Changes to a minibinder against Zhihengliuella HutD

The starting design was a 67-residue minibinder with three helices, directed at the HutD protein from Zhihengliuella. All structures and binding effects described here came from computer modelling, and none was measured.

Target sequence: MAESPQHVIRTADLPVSPWRNGRGKTREILAADGRRLSLALVDQPGEFSSFAGYTRVQTVIEGDLLLLEIDGREHALEQYRPFTYDGGAATSAVLPTGPVVALNAFAGPGTEVFVLILELSKKRPLPLVDDQYGMLLSGHGRLSADGADDELAELDVVVGSNSSDTAVSGRGFFAVVTFQDA

Starting binder: MMNFYELFQEIFQRGKNGSVTEEDLEELFDKSEKDVDDDDSYRAPNDEYNKYMLSRLAEFFQRRQKK

Here is the predicted structure of the unmutated complex.
């Protein structure tokens, strides 16, 4: 029996850190080499931490709406609509429809990040390559890697790999986070 | 005919280890000029956002190629 490389981060097994003035919780998924991914449960209005030098892409994945005030301007983040902004900007949140869960992708200086939201197909697997990370947002997903299949739980993250031919099929919404170094 | 994600993946892969010329981009965009959703394929429903993302990716690689 061969033990395959880990291609799935089981998000439910990751620690949750309540670190913002009691206003929410964060589950950090990845933090290395100028790349960060996290889930934030935003329970109450308030300021977000600043990440100077980082580009931030924030996407509401549970709940309906997050309003951001950034440098005196208001931005509406609707579910499954990623929004890119300067992670170093003074940012505060308002929650008109109650708490939300947001996927946060950060790229440090010299790195670009792209977040795409897709609907999966049962018939045509969605390929993921090196430097891509895929999260099952809702529904059902199955990873194919190294000739074997693995079932995904909601919010699990697939680590894309050219050499393992990683691809995901299923029915539901899926986020693909792509990082590119300069 | 490539859908949005296939086009994104093609530009990404070509740019990582090679070059993406304006002619390459024109050819690729012609292949996906009408991104019609197919019942048998994964879909990317936010056309305006998707176009913006493709533009960002293409511009990134074009800038990097001008060394």
């Amino acid at each position: 029996m061969a033990e395959s490389p880990q291609h799935v981060i089981r998000t439910a097994d990751l620690p949750v850190s309540p670190w913002r003035n009691g206003r929410g919780k964060t589950r950090e998924i990845l933090a290395a080499d100028g790349r960060r991914l996290s889930l934030a449960l935003v329970d109450q209005p308030g300021e977000f931490s600043s990440f100077a030098g980082y580009t931030r892409v924030q996407t509401v994945i549970e709940g309906d709406l997050l309003l951001l005030e950034i440098d005196g301007r208001e931005h509406a983040l609707e579910q499954y609509r990623p929004f890119t902004y300067d992670g170093g900007a003074a940012t505060s949140a308002v929650l008109p429809t109650g708490p939300v869960v947001a996927l946060n992708a950060f790229a440090g200086p010299g790195t670009e990040v792209f977040v795409l939201i897709l609907e999966l197909s049962k018939k045509r697997p969605l390929p993921l390559v090196d430097d891509q990370y895929g999260m099952l947002l809702s529904g059902h997903g199955r990873l194919s890697a190294d000739g074997a299949d693995d079932e995904l739980a909601e919010l699990d993250v697939v680590v894309g790999s050219n050499s393992s031919d990683t691809a995901v099929s299923g029915r539901g919404f899926f986020a693909v986070v792509t990082f590119q170094d300069a | 005919m490539m859908n949005f994600y296939e086009l994104f993946q093609e530009i990404f892969q070509r740019g990582k280890n090679g070059s993406v010329t304006e002619e390459d981009l024109e050819e690729l965009f012609d292949k996906s000029e009408k991104d019609v959703d197919d019942d048998d394929s994964y879909r990317a429903p936010n056309d305006e956002y998707n176009k913006y993302m493709l533009s960002r990716l293409a511009e990134f690689f074009q800038r990097r190629q001008k060394k």

The binder sat with helices 1 and 3 across the target's strands. Its Phe4, Tyr5, Phe8, Phe12, Met53 and Leu57 covered a largely nonpolar patch that included target Phe114, Leu116, Leu118 and Thr178. In the loop before helix 3, binder Tyr42 rested against target Leu120 and Arg124 through Pro127, while binder Arg43 paired its backbone with that of target Glu119. Salt bridges lay around the edges.

Round 1 tried Q9T+R64Y. Binder Gln9 had hydrogen-bonded to target Gln132 and the Pro127 backbone, while binder Arg64 had bonded to the target's Asp181 backbone and touched Ala182. Honestly, the mutant looked like a step backward in the prediction. It adopted a different pose, with Thr9 against target Arg124 and Tyr64 against target Val129, Asp130 and Asn162. The lost hydrogen bonds may have helped position the helices. The start remained the working design.

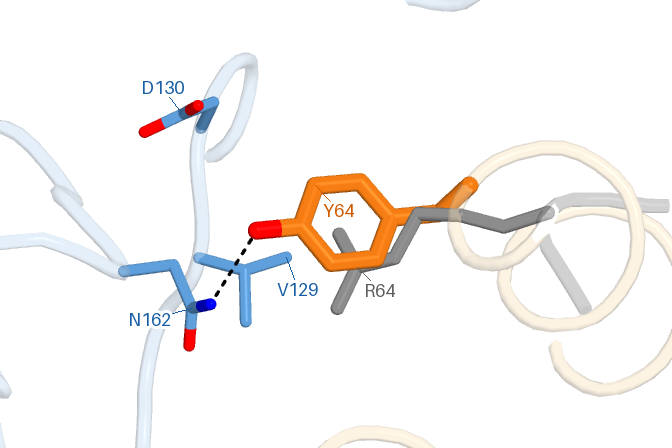
R64Y beside target Val129, Asp130 and Asn162, with the earlier binder overlaid on the new pose, the old side chain gray, the new one orange and the target blue. Dashes in these pictures mark polar contacts in a single prediction; the discussion ignores those that don't recur across predictions.

Round 2 tried E6P+P45A+L57E. Binder Glu6 had formed a salt bridge with target Arg124, Pro45 had grazed target Ile117 and Glu119, and Leu57 had leaned on target Phe114. This binder was predicted to engage the target far less tightly than the working design. No reliable placement emerged, so contacts could not explain the result. A proline within helix 1 and a charge on the nonpolar face were both plausible causes.

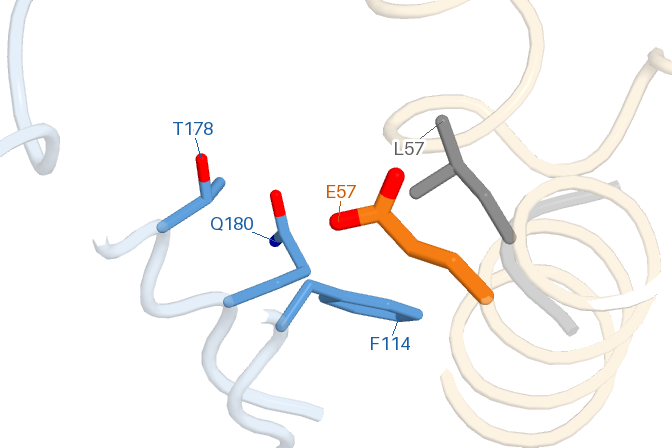
L57E overlaid on the earlier pose, near target Phe114, Thr178 and Gln180.

Round 3 tried F8V+R56I. Binder Phe8 had covered target Phe114, Leu116 and Thr178. Binder Arg56 had paired with the target's Glu112, bonded to its Val113 backbone and touched its Phe114. In silico, the pair lowered affinity sharply. Val8 reached only target Leu116 and Ile56 only target Phe114, and the binder shifted. Valine was probably too small to replace the ring, though the loss of arginine's polar contacts may have contributed.

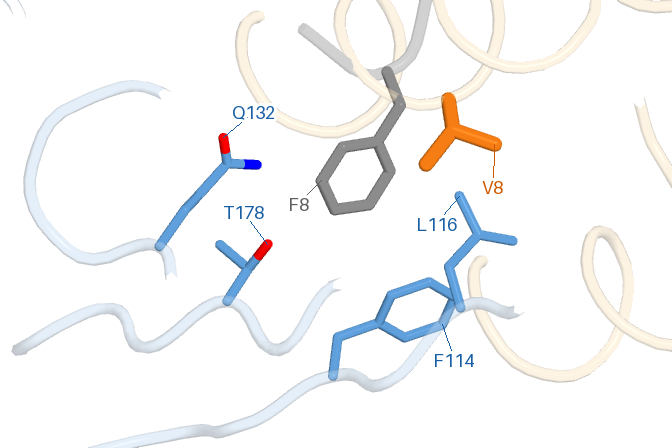
F8V with target Phe114, Leu116, Gln132 and Thr178.

Round 4 tried F8M+F12L+N46S. Binder Phe8 had sat on the central patch, Phe12 on target Val129, Gln132, Thr178 and Gln180, and Asn46 just within reach of target Arg81. Relative to the working design, the changes seemed to leave predicted complex formation unaffected, and they were not kept. The pose was different, with Met8 on target Leu118, Leu12 on target Leu126 and Pro127, and Ser46 free. The new nonpolar contacts perhaps made up for the old ones.

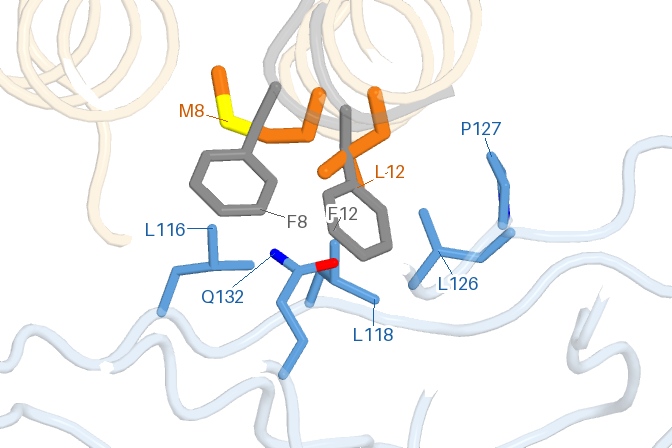
F8M+F12L near target Leu118, Leu126 and Pro127, with the earlier binder overlaid.

Round 5 tried R43L+L57E. Binder Arg43 had held target Glu119 through both backbone and charge, and Leu57 had lain against target Phe114. The modelled mutant looked like a step backward. Leu43 preserved the backbone bond but could not make the salt bridge, and Glu57 still met target Phe114. Losing an ion pair and pressing a carboxylate against an aromatic ring could each have been costly.

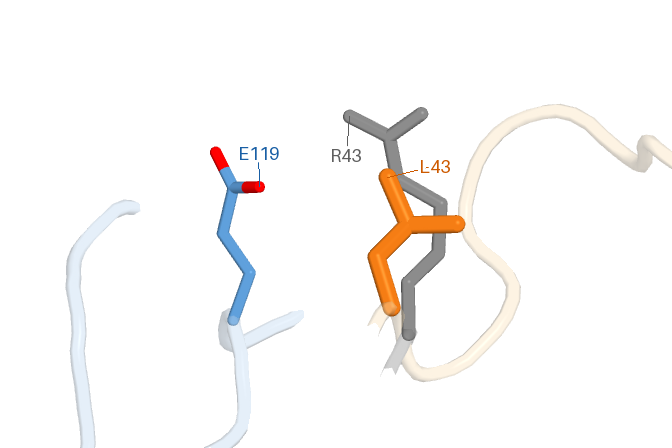
R43L beside target Glu119.

Round 6 tried L7I+D30K+P45V. Binder Leu7 in helix 1 and Asp30 in helix 2 had made no lasting target contact, and Pro45 in the loop had only brushed target Ile117 and Glu119. The binder bearing these changes was predicted to engage the target more tightly, and it became the working design. Val45 settled against both target residues and formed a backbone-to-backbone hydrogen bond with Ile117. Proline lacks an amide hydrogen, so replacing it may have let the loop pair further along the target strand. Binder Ile7 and Lys30 stayed off the interface, although indirect contributions could not be excluded.

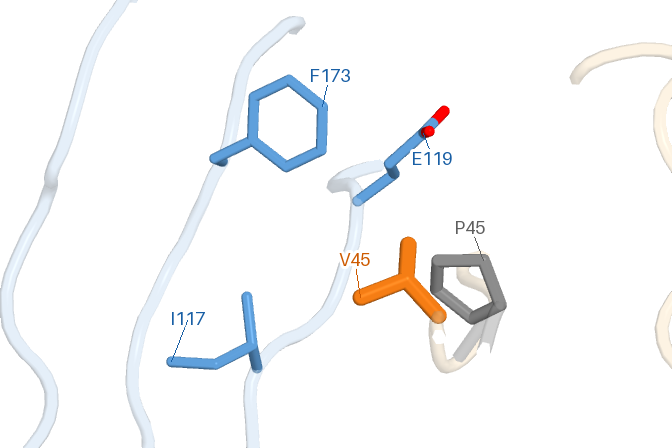
P45V with target Ile117, Glu119 and Phe173.

Round 7 tried E6M+D40N+L57F. Binder Glu6 and Asp40 had formed salt bridges with target Arg124 and Lys123, respectively, and Leu57 had touched target Phe114. In silico, the set lowered affinity. Met6 lay on target Pro127, Asn40 skimmed target Glu119 and Arg124, and Phe57 reached target Phe114 and Thr178. The added packing apparently did not repay the loss of acidic partners for the target's basic loop.

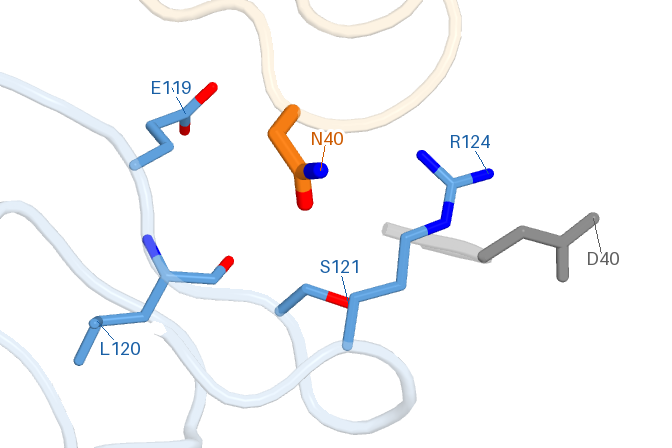
D40N near target Glu119, Ser121 and Arg124, with the earlier binder overlaid.

Round 8 tried F12L+Y49D. Binder Phe12 had spanned target Val129, Gln132, Thr178 and Gln180. Tyr49, in helix 3, had touched target Pro82 and bonded to the target's Val115 backbone. Relative to the working design, the pair seemed to favor complex formation in the model, and both changes were carried forward. Leu12 retained only target Thr178, while Asp49 stayed on target Pro82 and gained a salt bridge with target Arg81. Binder Val45 now also reached target Leu118 and Phe173. The new ion pair or a better-seated loop might explain the gain, but neither change was tested alone.

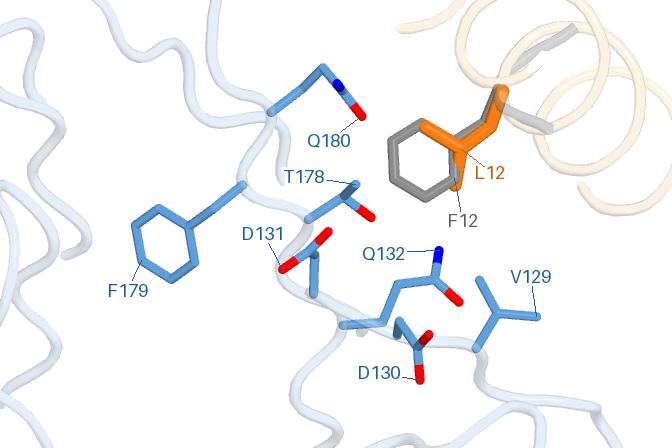
F12L among target Val129, Gln132, Thr178 and Gln180.

Round 9 tried N46W+Y52D. Binder Asn46 had rested on target Arg81, and Tyr52 had lightly touched target Thr84. Honestly, the prediction looked like a step backward. Neither new residue held a target contact, and binder Val45 lost its backbone bond to target Ile117 and its packing on Ile117 and Leu118. The changes probably unsettled the loop's pairing with the strand.

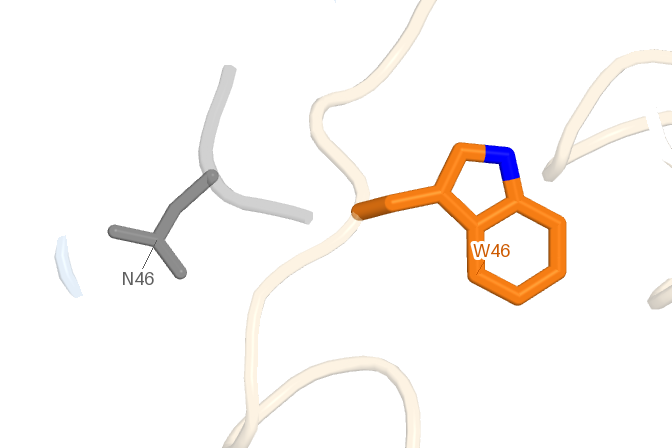
N46W, with the earlier binder overlaid on the new pose.

Round 10 tried Q9N+N46H+M53S. Binder Gln9 had bonded to target Pro127 and Gln132, Asn46 had touched target Arg81, and Met53 had covered target Phe114, Val115 and Leu116. This binder was predicted to engage the target about as tightly as the working design, which stayed in place. Asn9 kept the bond to target Gln132, His46 stayed on target Arg81, and Ser53 scarcely reached the strand. Gains elsewhere, including binder Phe4 on target Leu116, may have offset the losses.

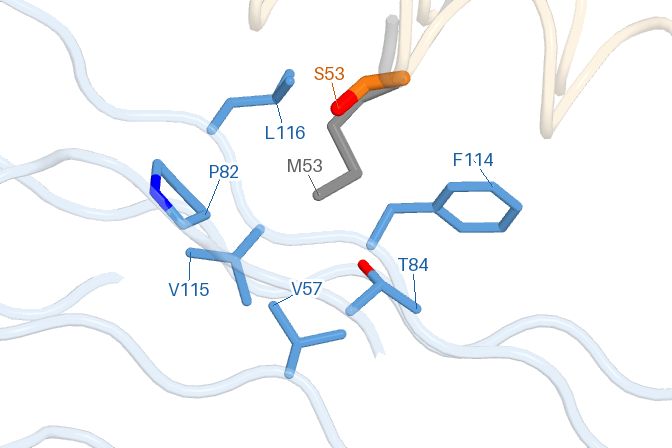
M53S facing target Phe114, Val115 and Leu116.

Round 11 tried M53W+L57W. Binder Met53 and Leu57, a helical turn apart, had shared target Phe114, with Met53 also on target Val115 and Leu116. In silico, affinity fell steeply, and the model could not place the binder with confidence. Two bulky indole rings may have overcrowded this face of helix 3, though there were no dependable contacts to confirm it.

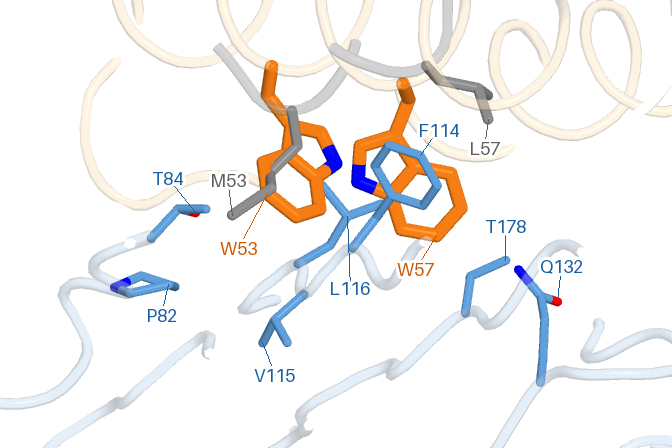
M53W+L57W overlaid on the earlier pose, near target Phe114, Val115 and Leu116.

Round 12 tried E6Q+D40E+L57K. Binder Glu6 had paired with target Arg124, Asp40 had held target Ser121 and Lys123, and Leu57 had met target Phe114. Relative to the working design, the set seemed to strongly disfavor predicted complex formation. Glu40 reproduced aspartate's contacts, but Gln6 lost the salt bridge and Lys57 brought a charged side chain onto target Phe114. Those two changes were the likelier causes.

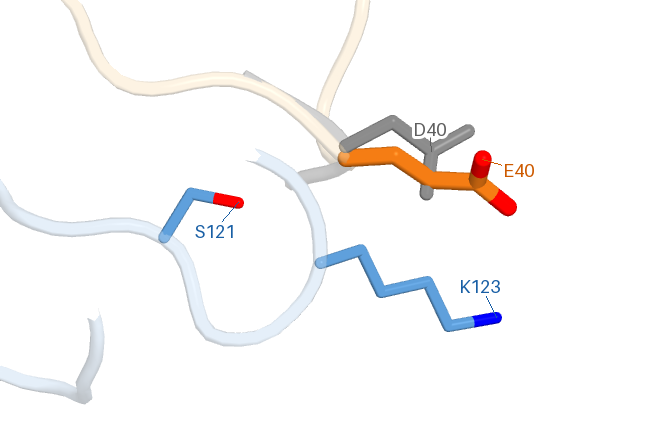
D40E with target Ser121 and Lys123.

Round 13 tried F8Y+L12T+S41Q. Binder Phe8 had occupied the central patch, Leu12 had touched target Thr178, and Ser41 had hydrogen-bonded to target Arg124. The modelled mutant looked like a large step backward. The binder shifted, and Tyr8 took over the site around target Leu116 and Pro127 that binder Tyr5 had held, including the backbone bond. Thr12 moved to target Pro127 and Gln41 lost contact. The added hydroxyl may have pulled helix 1 out of register to find a polar partner.

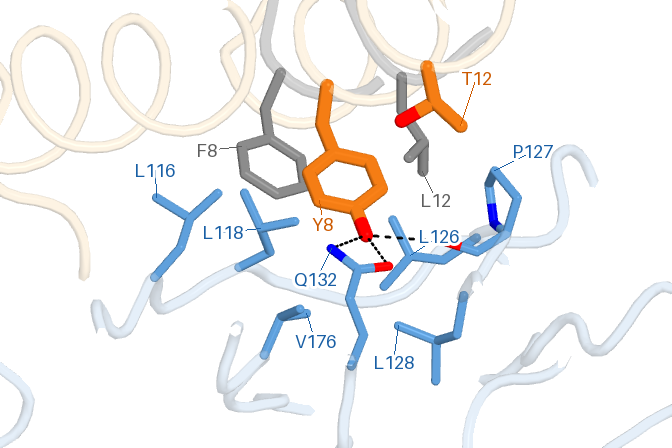
F8Y+L12T near target Leu116, Pro127 and Gln132, with the earlier binder overlaid.

Round 14 tried Q13F+D49A+R56E. Binder Gln13 had lacked a stable target partner, Asp49 had engaged target Arg81 and Pro82, and Arg56 had held target Glu112, Val113 and Phe114. This binder was computed to engage the target about as tightly as the working design and was not adopted. Phe13 remained free, Ala49 grazed target Pro82, and Glu56 kept only target Phe114. The contacts did not readily explain this tolerance, but neither lost salt bridge appeared essential.

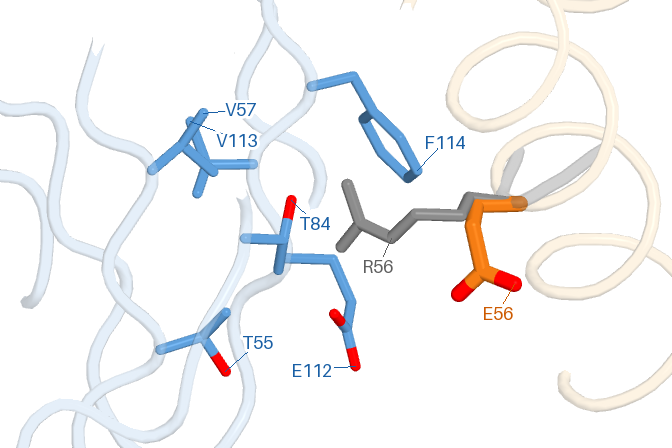
R56E with target Glu112, Val113 and Phe114.

Round 15 tried S41E+N50V. Binder Ser41 had bonded to target Arg124, and Asn50 had lain against target Leu116. In silico, affinity was essentially unaltered, so the working design stood. Glu41 formed a salt bridge with target Arg124, while Val50 only brushed target Leu116. The gain and loss may have cancelled, or both may have been small.

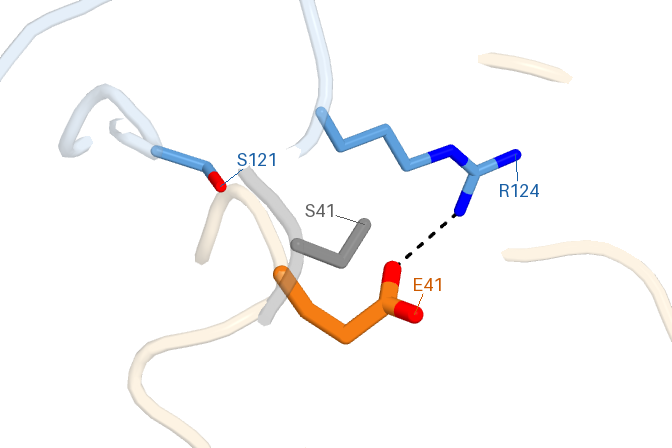
S41E beside target Ser121 and Arg124.

Round 16 tried V45Y+F61Y. Binder Val45 had paired with target Ile117 and nestled against Leu118 and Phe173, and binder Phe61 had touched target Gln180. Relative to the working design, the pair seemed to strongly disfavor complex formation in the model. The pose shifted, Tyr45 held no contact, and Tyr61 just reached target Val129. Binder Asn46 and Asp49 also stopped packing against target Arg81. Tyrosine was plausibly too large for valine's site, although F61Y could have contributed.

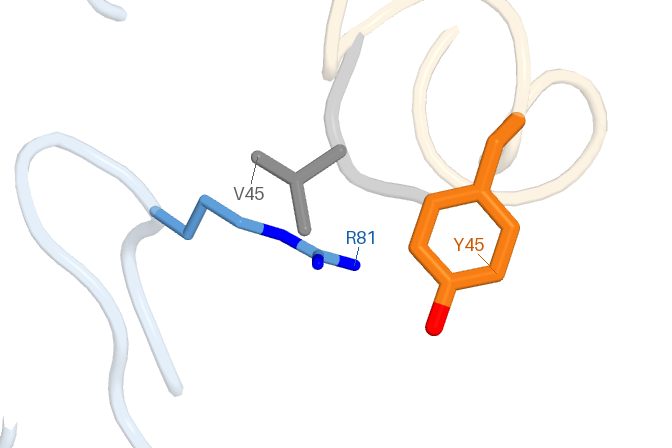
V45Y near target Arg81, with the earlier binder overlaid.

The best design overall came from round 8 and carried L7I+F12L+D30K+P45V+Y49D. It was predicted to bind far better than the start, with a confidently modelled interface.

Final binder: MMNFYEIFQEILQRGKNGSVTEEDLEELFKKSEKDVDDDDSYRAVNDEDNKYMLSRLAEFFQRRQKK

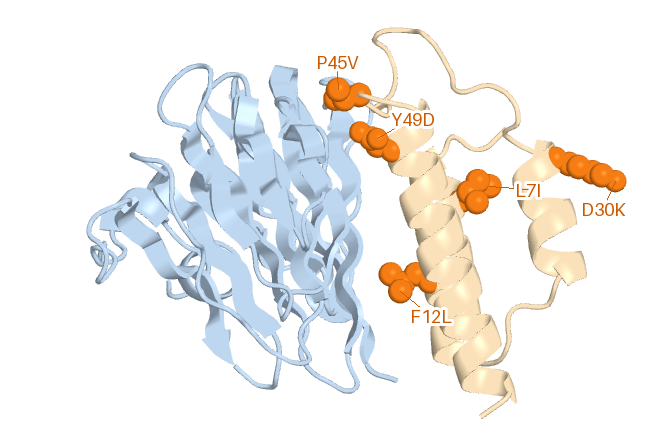
The final complex, with the target pale blue, the binder pale orange and the side chains that differ from the start as orange spheres.

The predictions favored a well-fitted nonpolar face over target Phe114, Leu116 and Leu118, built on binder Tyr5, Phe8 and Leu57. Binder Tyr42 and Phe60 flanked it, though they, like Tyr5, were never varied. Leucine sufficed at binder position 12. In the loop, the model favored backbone pairing from binder positions 43 and 45 to target Glu119 and Ile117, with a compact valine at 45. It also favored acidic residues at binder positions 6 and 40, facing target Arg124 and Lys123, and arginine at 43, facing target Glu119. Binder Asp49 suited target Arg81, but its salt bridge seemed dispensable, as did that of binder Arg56 and the bulk of Met53.

The predictions disfavored sets that put a charge or an aromatic ring at binder position 57, valine or tyrosine at 8, a large aromatic at 45 or 46, or an uncharged residue at 6. Because every round combined changes, each preference at a single position remained an inference.